# Mutating a minibinder against a CYTH domain protein

The surface covered by the binder consisted mostly of β-strands, bordered by a helix and loops, and it mixed charged side chains with hydrophobic ones. It belonged to a CYTH domain-containing protein from Methanomicrobiales. All structures and binding outcomes here were predicted by computation, and none came from an assay.

Target sequence: MKEIEAKVQVPDLAPFRNRLAAVGASFVSRETQRDVYFNASDRDFARTDEALRVRYGGPQALLTYKGPKEAGSGYKARKEVNVQVDPGSACEDLLTAVGFRPSAQVRKLREEYRLRDVSVALDAVEELGSFVEIEVCTDEVTESAMELISAVQKEIGLAGPHIRESYLELLKATRSEDRS

Starting minibinder, 71 residues: MSPKGVERKVYALARNPNATLKEIEETIAIYKRYEAEGYPFSPDTRFLNAMLEMLAAEKRRDLEASGGAAQ

Here is the predicted structure of the unmutated complex.
């Protein structure tokens, strides 16, 4: 399964919340998410462009692996594997026991909507600000998936450059310049 | 309401899309009183209160826009 997404930083989430309501998007959830990221003992995920995390905030904790970003796409596309775990603390203990190390945490408030088979997330992310993400999960990267994301962007008025960096990467960049 | 009660309320309101401006503002006010008294709210609770403040500001702006055509 691959995740294809567009991510754009915005100054304010309220216009998008109002627009999603106006176009009839289905509200899915509002979750407070705490992501605990891990690094491997035998490679540096920042160098290999991988991610491993345990996410708290839903009814069960979720273990996620994301593979390297695929080249040649105008959109961020990467392999994604998800496993529900219970309890999440036992999953963290297991990862540590086999040599993974916690490296960072990301906190956000996420409002999730569904519009025409895509997910739209309104994220308020600690230390980083506000973002809109439009995401499709598919077996293969296709032009129709990318066209659907683009169409939804236009429908909700989401303009601006696509950010390819994950929130983890953005957070690490901010903290390395943490003088302000 | 106790500091633990405030923590539970902050968490519940942040996740409730139907929370009213009044509920949010009342909870923020109590949170701030305990914070001023030195209660050590967890990092998670502090984050969620910051989110409630953002949500309250959004709701105030929405009320001003709908109540007065304030363009």

Each variant was made from the current lead, initially this starting design. Residues belong to the binder unless assigned to the target.

## Asp62 to proline

Proline in place of Asp62 changed a helix 3 residue that grazed target Asn18. Predicted affinity turned out essentially unchanged, and the mutation was not kept. The variant could not be placed reliably, so its contacts offered no explanation.

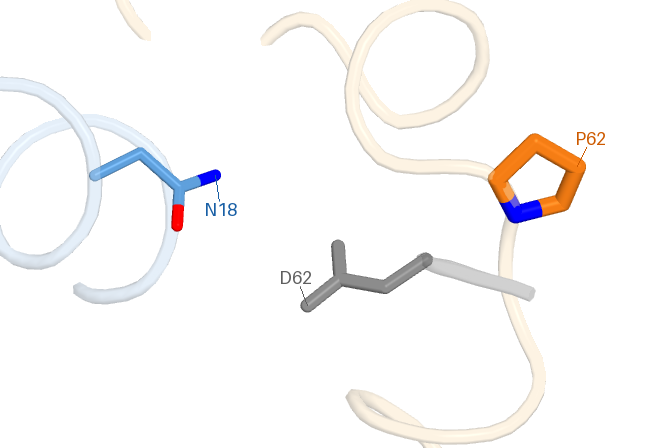
Proline (orange) in place of Asp62 (gray) near target Asn18 (blue), with the variant laid onto the earlier design's pose. Each close-up shows one of several predicted models, with close polar atoms joined by dashes; only those that persist from model to model count as bonds in the text.

## Ala14 to isoleucine

Isoleucine went in place of Ala14, a helix 1 residue that made a backbone hydrogen bond to target Arg30. This variant was predicted to perform far better than the current lead, and replaced it. Ile14 kept the bond and packed against target Leu109, while Tyr11 gained a hydrogen bond and Arg15 a salt bridge to target Glu31. The larger hydrophobic side chain probably filled a gap and settled helix 1 against the strands.

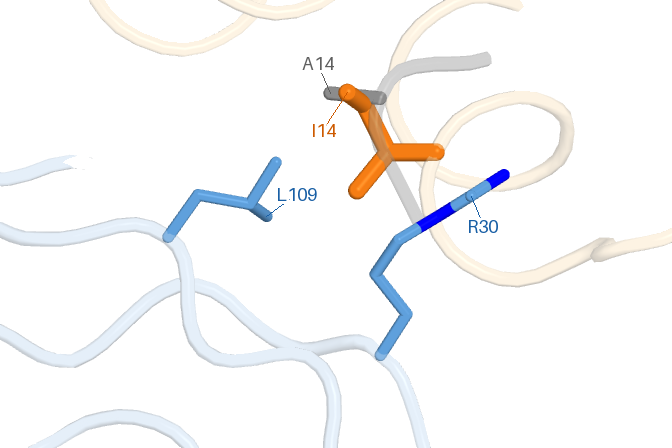
Isoleucine in place of Ala14, with target Arg30 and Leu109.

## Arg15 to glutamate, Glu58 to asparagine

Glutamate in place of Arg15 came with asparagine in place of Glu58. The original residues formed salt bridges with target Glu31 and Arg17, respectively. The variant was predicted to bind far less strongly than the current lead and was dropped. No dependable pose emerged. Both bridges were presumably lost, and Glu15 may have repelled target Glu31, but the mutations' effects could not be separated.

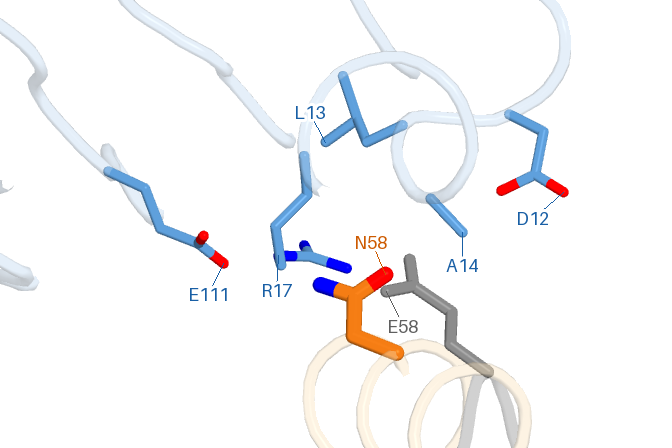
Asparagine in place of Glu58, with target residues including Asp12, Ala14 and Arg17.

## Ile14 to glutamine

Glutamine in place of Ile14 altered the side chain resting on target Leu109. Relative to the current lead, it made the modelled interaction much weaker, so isoleucine stayed. The pose was uncertain, but a polar amide was probably a poor partner for that leucine.

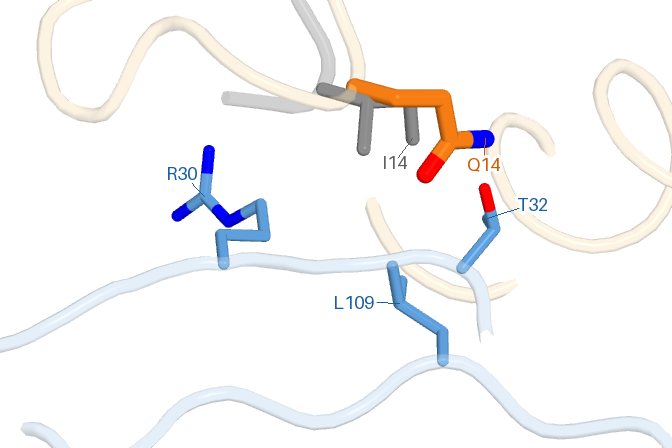
Glutamine in place of Ile14, with target Arg30, Thr32 and Leu109.

## Leu55 to glutamate

Glutamate went in place of Leu55, which packed from helix 3 against target Arg30. Computed affinity turned out far lower, and leucine stayed. There was no trustworthy pose to inspect, though the cost of partly burying a carboxylate may have outweighed any attraction to the arginine.

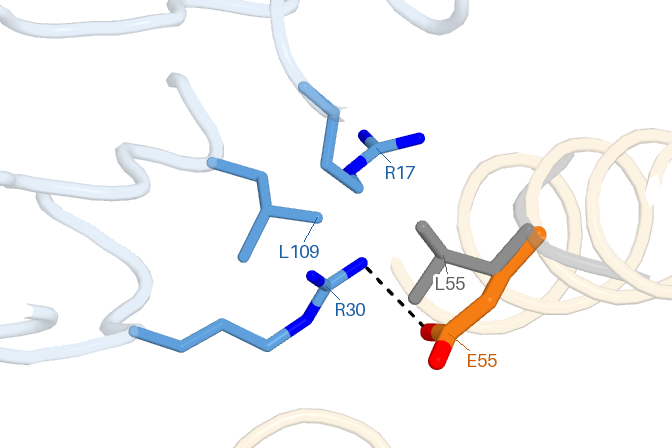
Glutamate in place of Leu55, with target Arg17, Arg30 and Leu109.

## Phe47 to isoleucine, Leu48 to alanine

Isoleucine in place of Phe47 was paired with alanine in place of Leu48, both in helix 3. Phe47 lay across target Thr32, Arg107, Lys108 and Glu126, and Leu48 touched the same threonine. The variant was predicted to perform worse than the current lead and was set aside.

Ile47 reached only target Arg107, Ala48 hardly met the surface, and Asp44 lost its salt bridge to that arginine. Shrinking both neighbours probably left too little packing, although this variant alone could not apportion the loss.

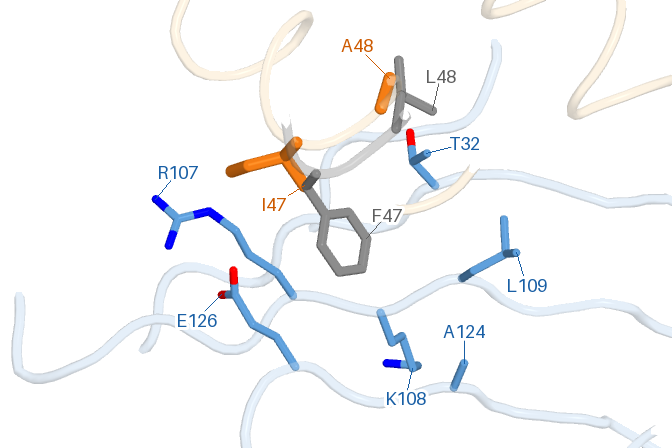
Isoleucine and alanine in place of Phe47 and Leu48, with target residues including Thr32, Arg107, Lys108 and Glu126.

## Val6 to alanine, Phe41 to tyrosine

Alanine in place of Val6, in helix 1, accompanied tyrosine in place of Phe41, in a loop. Neither original residue touched the target consistently. The variant was predicted to bind more strongly and became the current lead. The new side chains made no steady contact either, but Leu55 now also packed against target Leu109. The effect may have been indirect, and neither mutation could be given the credit.

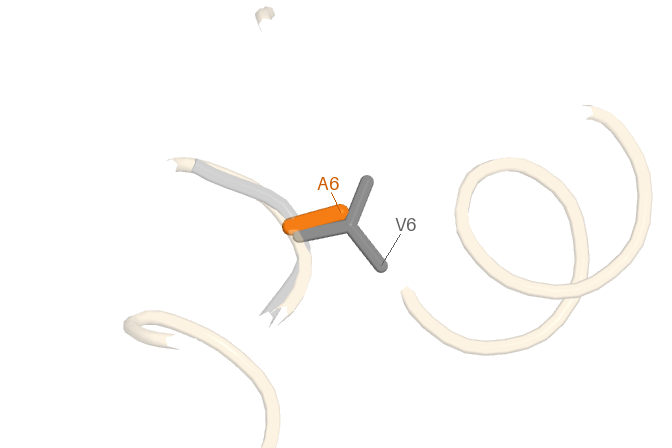
Alanine in place of Val6, with no target residue close enough to draw.

## Leu48 to alanine

Alanine in place of Leu48 was now tried alone, shortening a side chain that rested on target Thr32. It made the predicted interaction stronger, and this variant became the current lead.

Ala48 only brushed the threonine. Ile14 shifted its packing from target Leu109 to target Arg30, Asp44 came against target Arg34, and Tyr11 lost its hydrogen bond to target Glu31. Less bulk may have let the binder seat more comfortably. This pointed to isoleucine at 47 as the liability in the earlier pair, although the background had since changed.

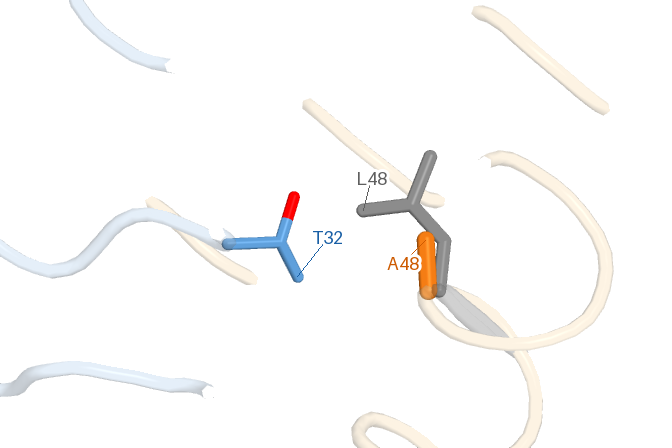
Alanine in place of Leu48, with target Thr32.

## Pro43 to aspartate

Aspartate went in place of Pro43, which skimmed target Arg107 from helix 3. Predicted affinity turned out about the same, and proline stayed. Asp43 was just as peripheral and formed no salt bridge, so its complementary charge apparently added little.

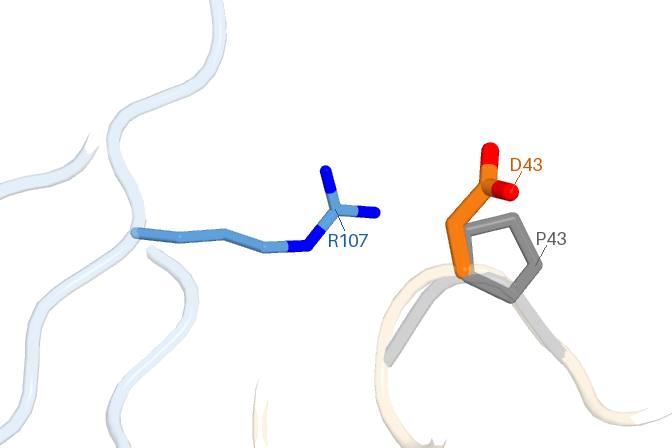
Aspartate in place of Pro43, with target Arg107.

## Tyr11 to aspartate, Leu55 to glutamine

Aspartate in place of Tyr11 came with glutamine in place of Leu55. Tyr11 grazed target Thr32, while Leu55 lay against target Arg30 and Leu109. In the predictions, the variant performed worse than the current lead and was dropped.

Asp11 made no stable contact, Gln55 retained only target Arg30, and Arg61 lost its salt bridge to target Asp12. New contacts from Ile14 and Arg15 evidently did not compensate. Lost hydrophobic packing at 55 was a plausible cause, but was not isolated.

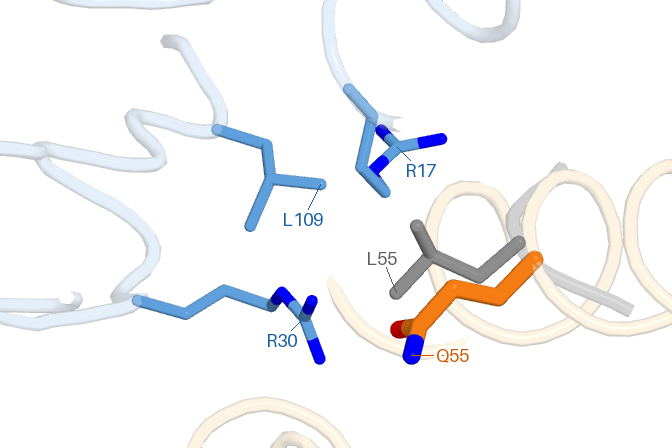
Glutamine in place of Leu55, with target Arg17, Arg30 and Leu109.

## Tyr41 to phenylalanine, Asp62 to glutamate

Phenylalanine in place of Tyr41 was combined with glutamate in place of Asp62. Tyr41 had no steady target partner, and Asp62 lightly touched target Ala14 and Asn18. The variant was predicted to bind about as strongly as the current lead and was not adopted. Phe41 stayed off the interface, Glu62 hydrogen-bonded to target Asn18, and Glu58 lost its packing against target Ala14. These changes may have offset one another.

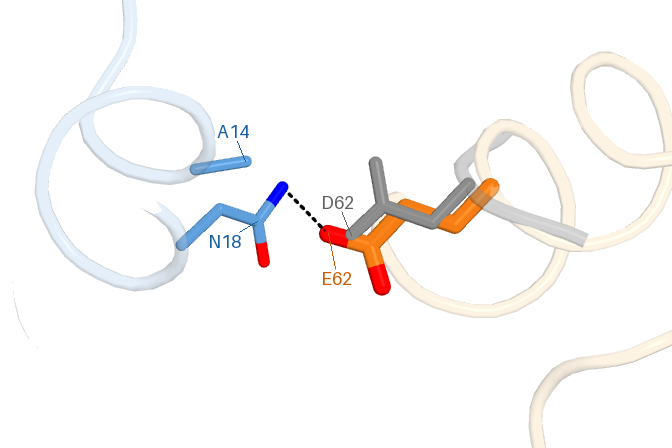
Glutamate in place of Asp62, with target Ala14 and Asn18.

## Arg61 to proline

Proline went in place of Arg61, the helix 3 residue that formed a salt bridge with target Asp12. The modelled interaction became neither appreciably stronger nor weaker, and arginine stayed. Pro61 made no lasting contact, but Glu58 no longer sat near the like charge of target Asp12. That relief may have balanced the lost bridge.

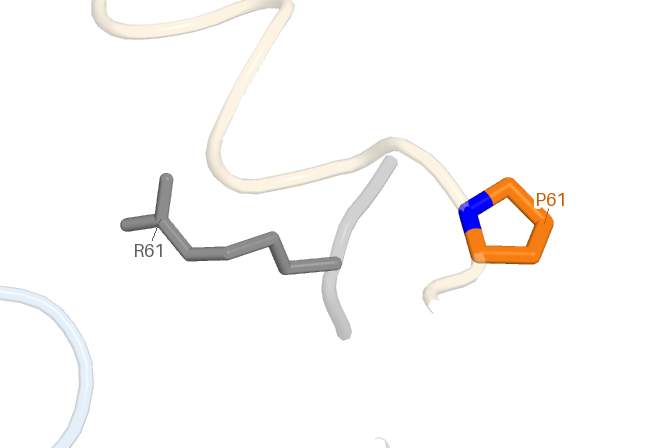
Proline in place of Arg61, with the old binder laid onto the new pose and no target residue close enough to draw.

## Leu55 to glutamate in the Ala48 background

Glutamate in place of Leu55 was tried again, now that the leucine touched both target Arg30 and Leu109. Predicted affinity turned out lower, and leucine was retained.

Glu55 did form a salt bridge with target Arg30, but it gave up target Leu109, and both Ile14 and Asn16 lost their backbone hydrogen bonds to the arginine. The new charge pair seemed to cost more than it supplied.

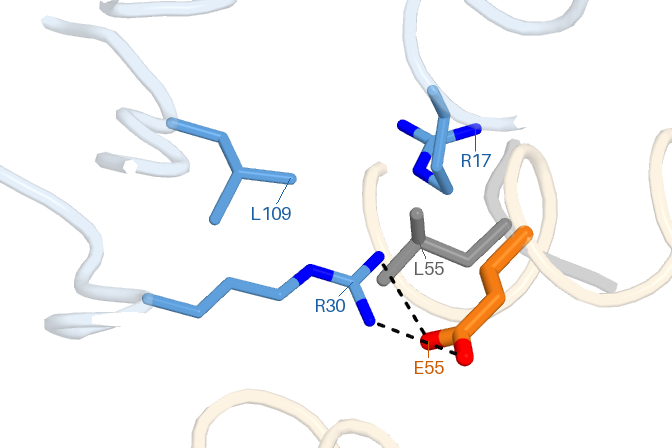
Glutamate in place of Leu55, with target Arg17, Arg30 and Leu109.

## Met51 to glutamine, Leu55 to alanine

Glutamine in place of Met51 and alanine in place of Leu55 changed two helix 3 residues that shared target Leu109. The variant was computed to perform worse than the current lead and was discarded. Gln51 still touched that leucine, but Ala55 had no steady partner, Met54 left target Ala124, and Asn16 lost its bond to target Arg30. Together, the mutations probably loosened the helix's hydrophobic face.

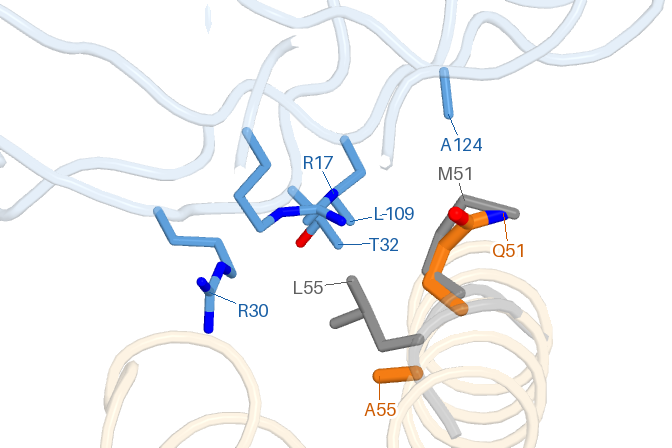
Glutamine and alanine in place of Met51 and Leu55, with target residues including Arg30, Leu109 and Ala124.

## Met51 to leucine

Leucine in place of Met51 exchanged one hydrophobic side chain for another over target Leu109. The variant was predicted to bind less strongly than the current lead, so methionine stayed. Leu51 kept the contact, but Asp44 stopped packing against target Arg34, and target Thr32 gained Ile14 as a partner while losing Phe47. A flexible, unbranched side chain may have fitted this space better.

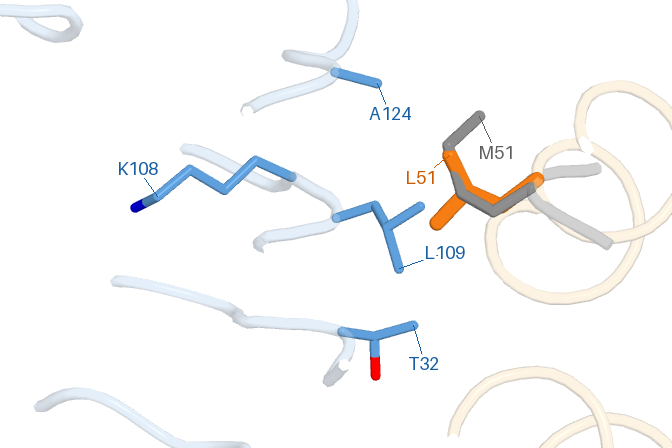
Leucine in place of Met51, with target Thr32, Lys108, Leu109 and Ala124.

## Asn16 and Leu55 to glutamine

Glutamine went in place of both Asn16 and Leu55. Each had engaged target Arg30, the loop asparagine through a backbone hydrogen bond and the leucine through packing. The pair made the predicted interaction weaker and was not kept. Gln16 lost steady contact, while Gln55 hydrogen-bonded to the arginine without packing against it or target Leu109. The new bond probably could not repay these losses, to which either mutation may have contributed.

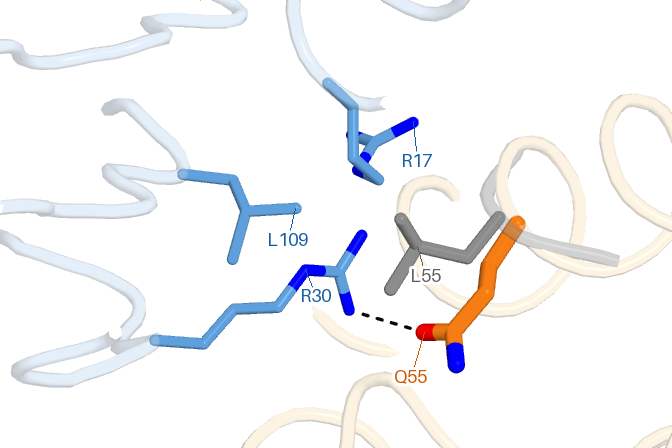
Glutamine in place of Leu55, with target Arg17, Arg30 and Leu109.

## Ala57 to glutamate

Glutamate went in place of Ala57, a helix 3 residue with no consistent target contact. Computed affinity turned out essentially unchanged, and alanine stayed. Glu57 found no partner either, probably because it faced solvent.

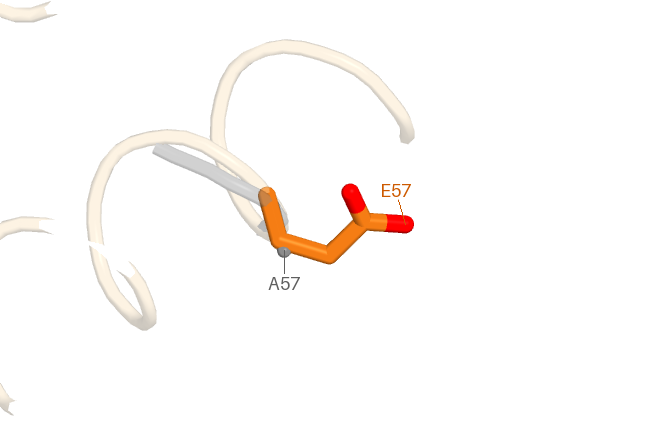
Glutamate in place of Ala57, with no target residue close enough to draw.

## Glu58 to aspartate

Aspartate in place of Glu58 shortened a side chain that paired with target Arg17, touched target Ala14 and lay near the like-charged target Asp12. The variant was predicted to perform on par with the current lead and was not adopted. Asp58 reproduced those contacts, suggesting that either length of acid would serve.

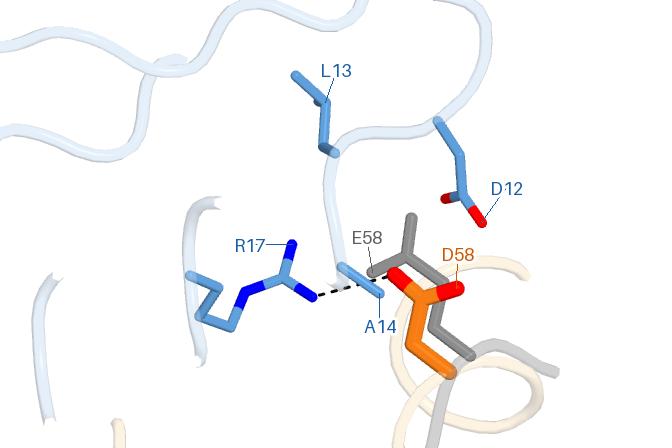
Aspartate in place of Glu58, with target Asp12, Leu13, Ala14 and Arg17.

## The final design

The best design carried alanine in place of Val6, isoleucine in place of Ala14, tyrosine in place of Phe41 and alanine in place of Leu48. Its predicted binding was far stronger than that of the starting design.

Final sequence: MSPKGAERKVYALIRNPNATLKEIEETIAIYKRYEAEGYPYSPDTRFANAMLEMLAAEKRRDLEASGGAAQ

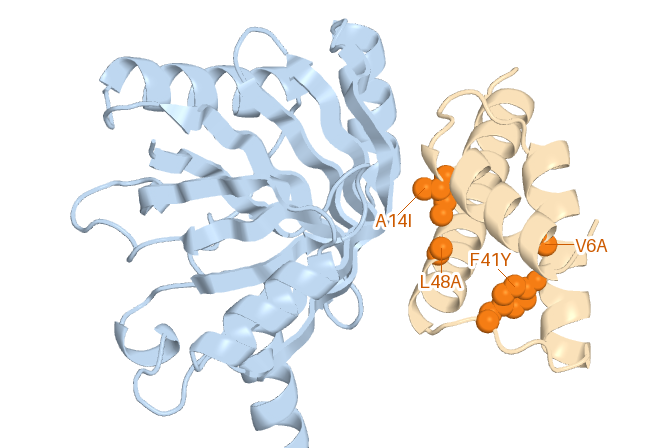
The final complex, with the target pale blue, the binder pale orange and the side chains that differ from the start as orange spheres.

## What the predictions favored

The predictions favored hydrophobic side chains around target Arg30 and Leu109: isoleucine over alanine or glutamine at binder position 14, methionine over leucine at 51, and leucine at 55. Small alanine was preferred at 48. The broad ring of Phe47 also appeared useful, although it was never changed alone.

Around this centre, the favored design kept backbone hydrogen bonds from Ile14 and Asn16 to target Arg30, Arg15 against target Glu31, Asp44 paired with target Arg34 and Arg107, and an acid at 58 facing target Arg17. Positions 43, 57, 61 and 62 tolerated the mutations tried.

The changes to avoid, by these predictions, were polar or charged side chains at 14 and 55, and the joint replacement of Arg15 and Glu58 with glutamate and asparagine. Even beside a target arginine, a new salt bridge or hydrogen bond did not pay when it displaced hydrophobic packing and backbone bonds.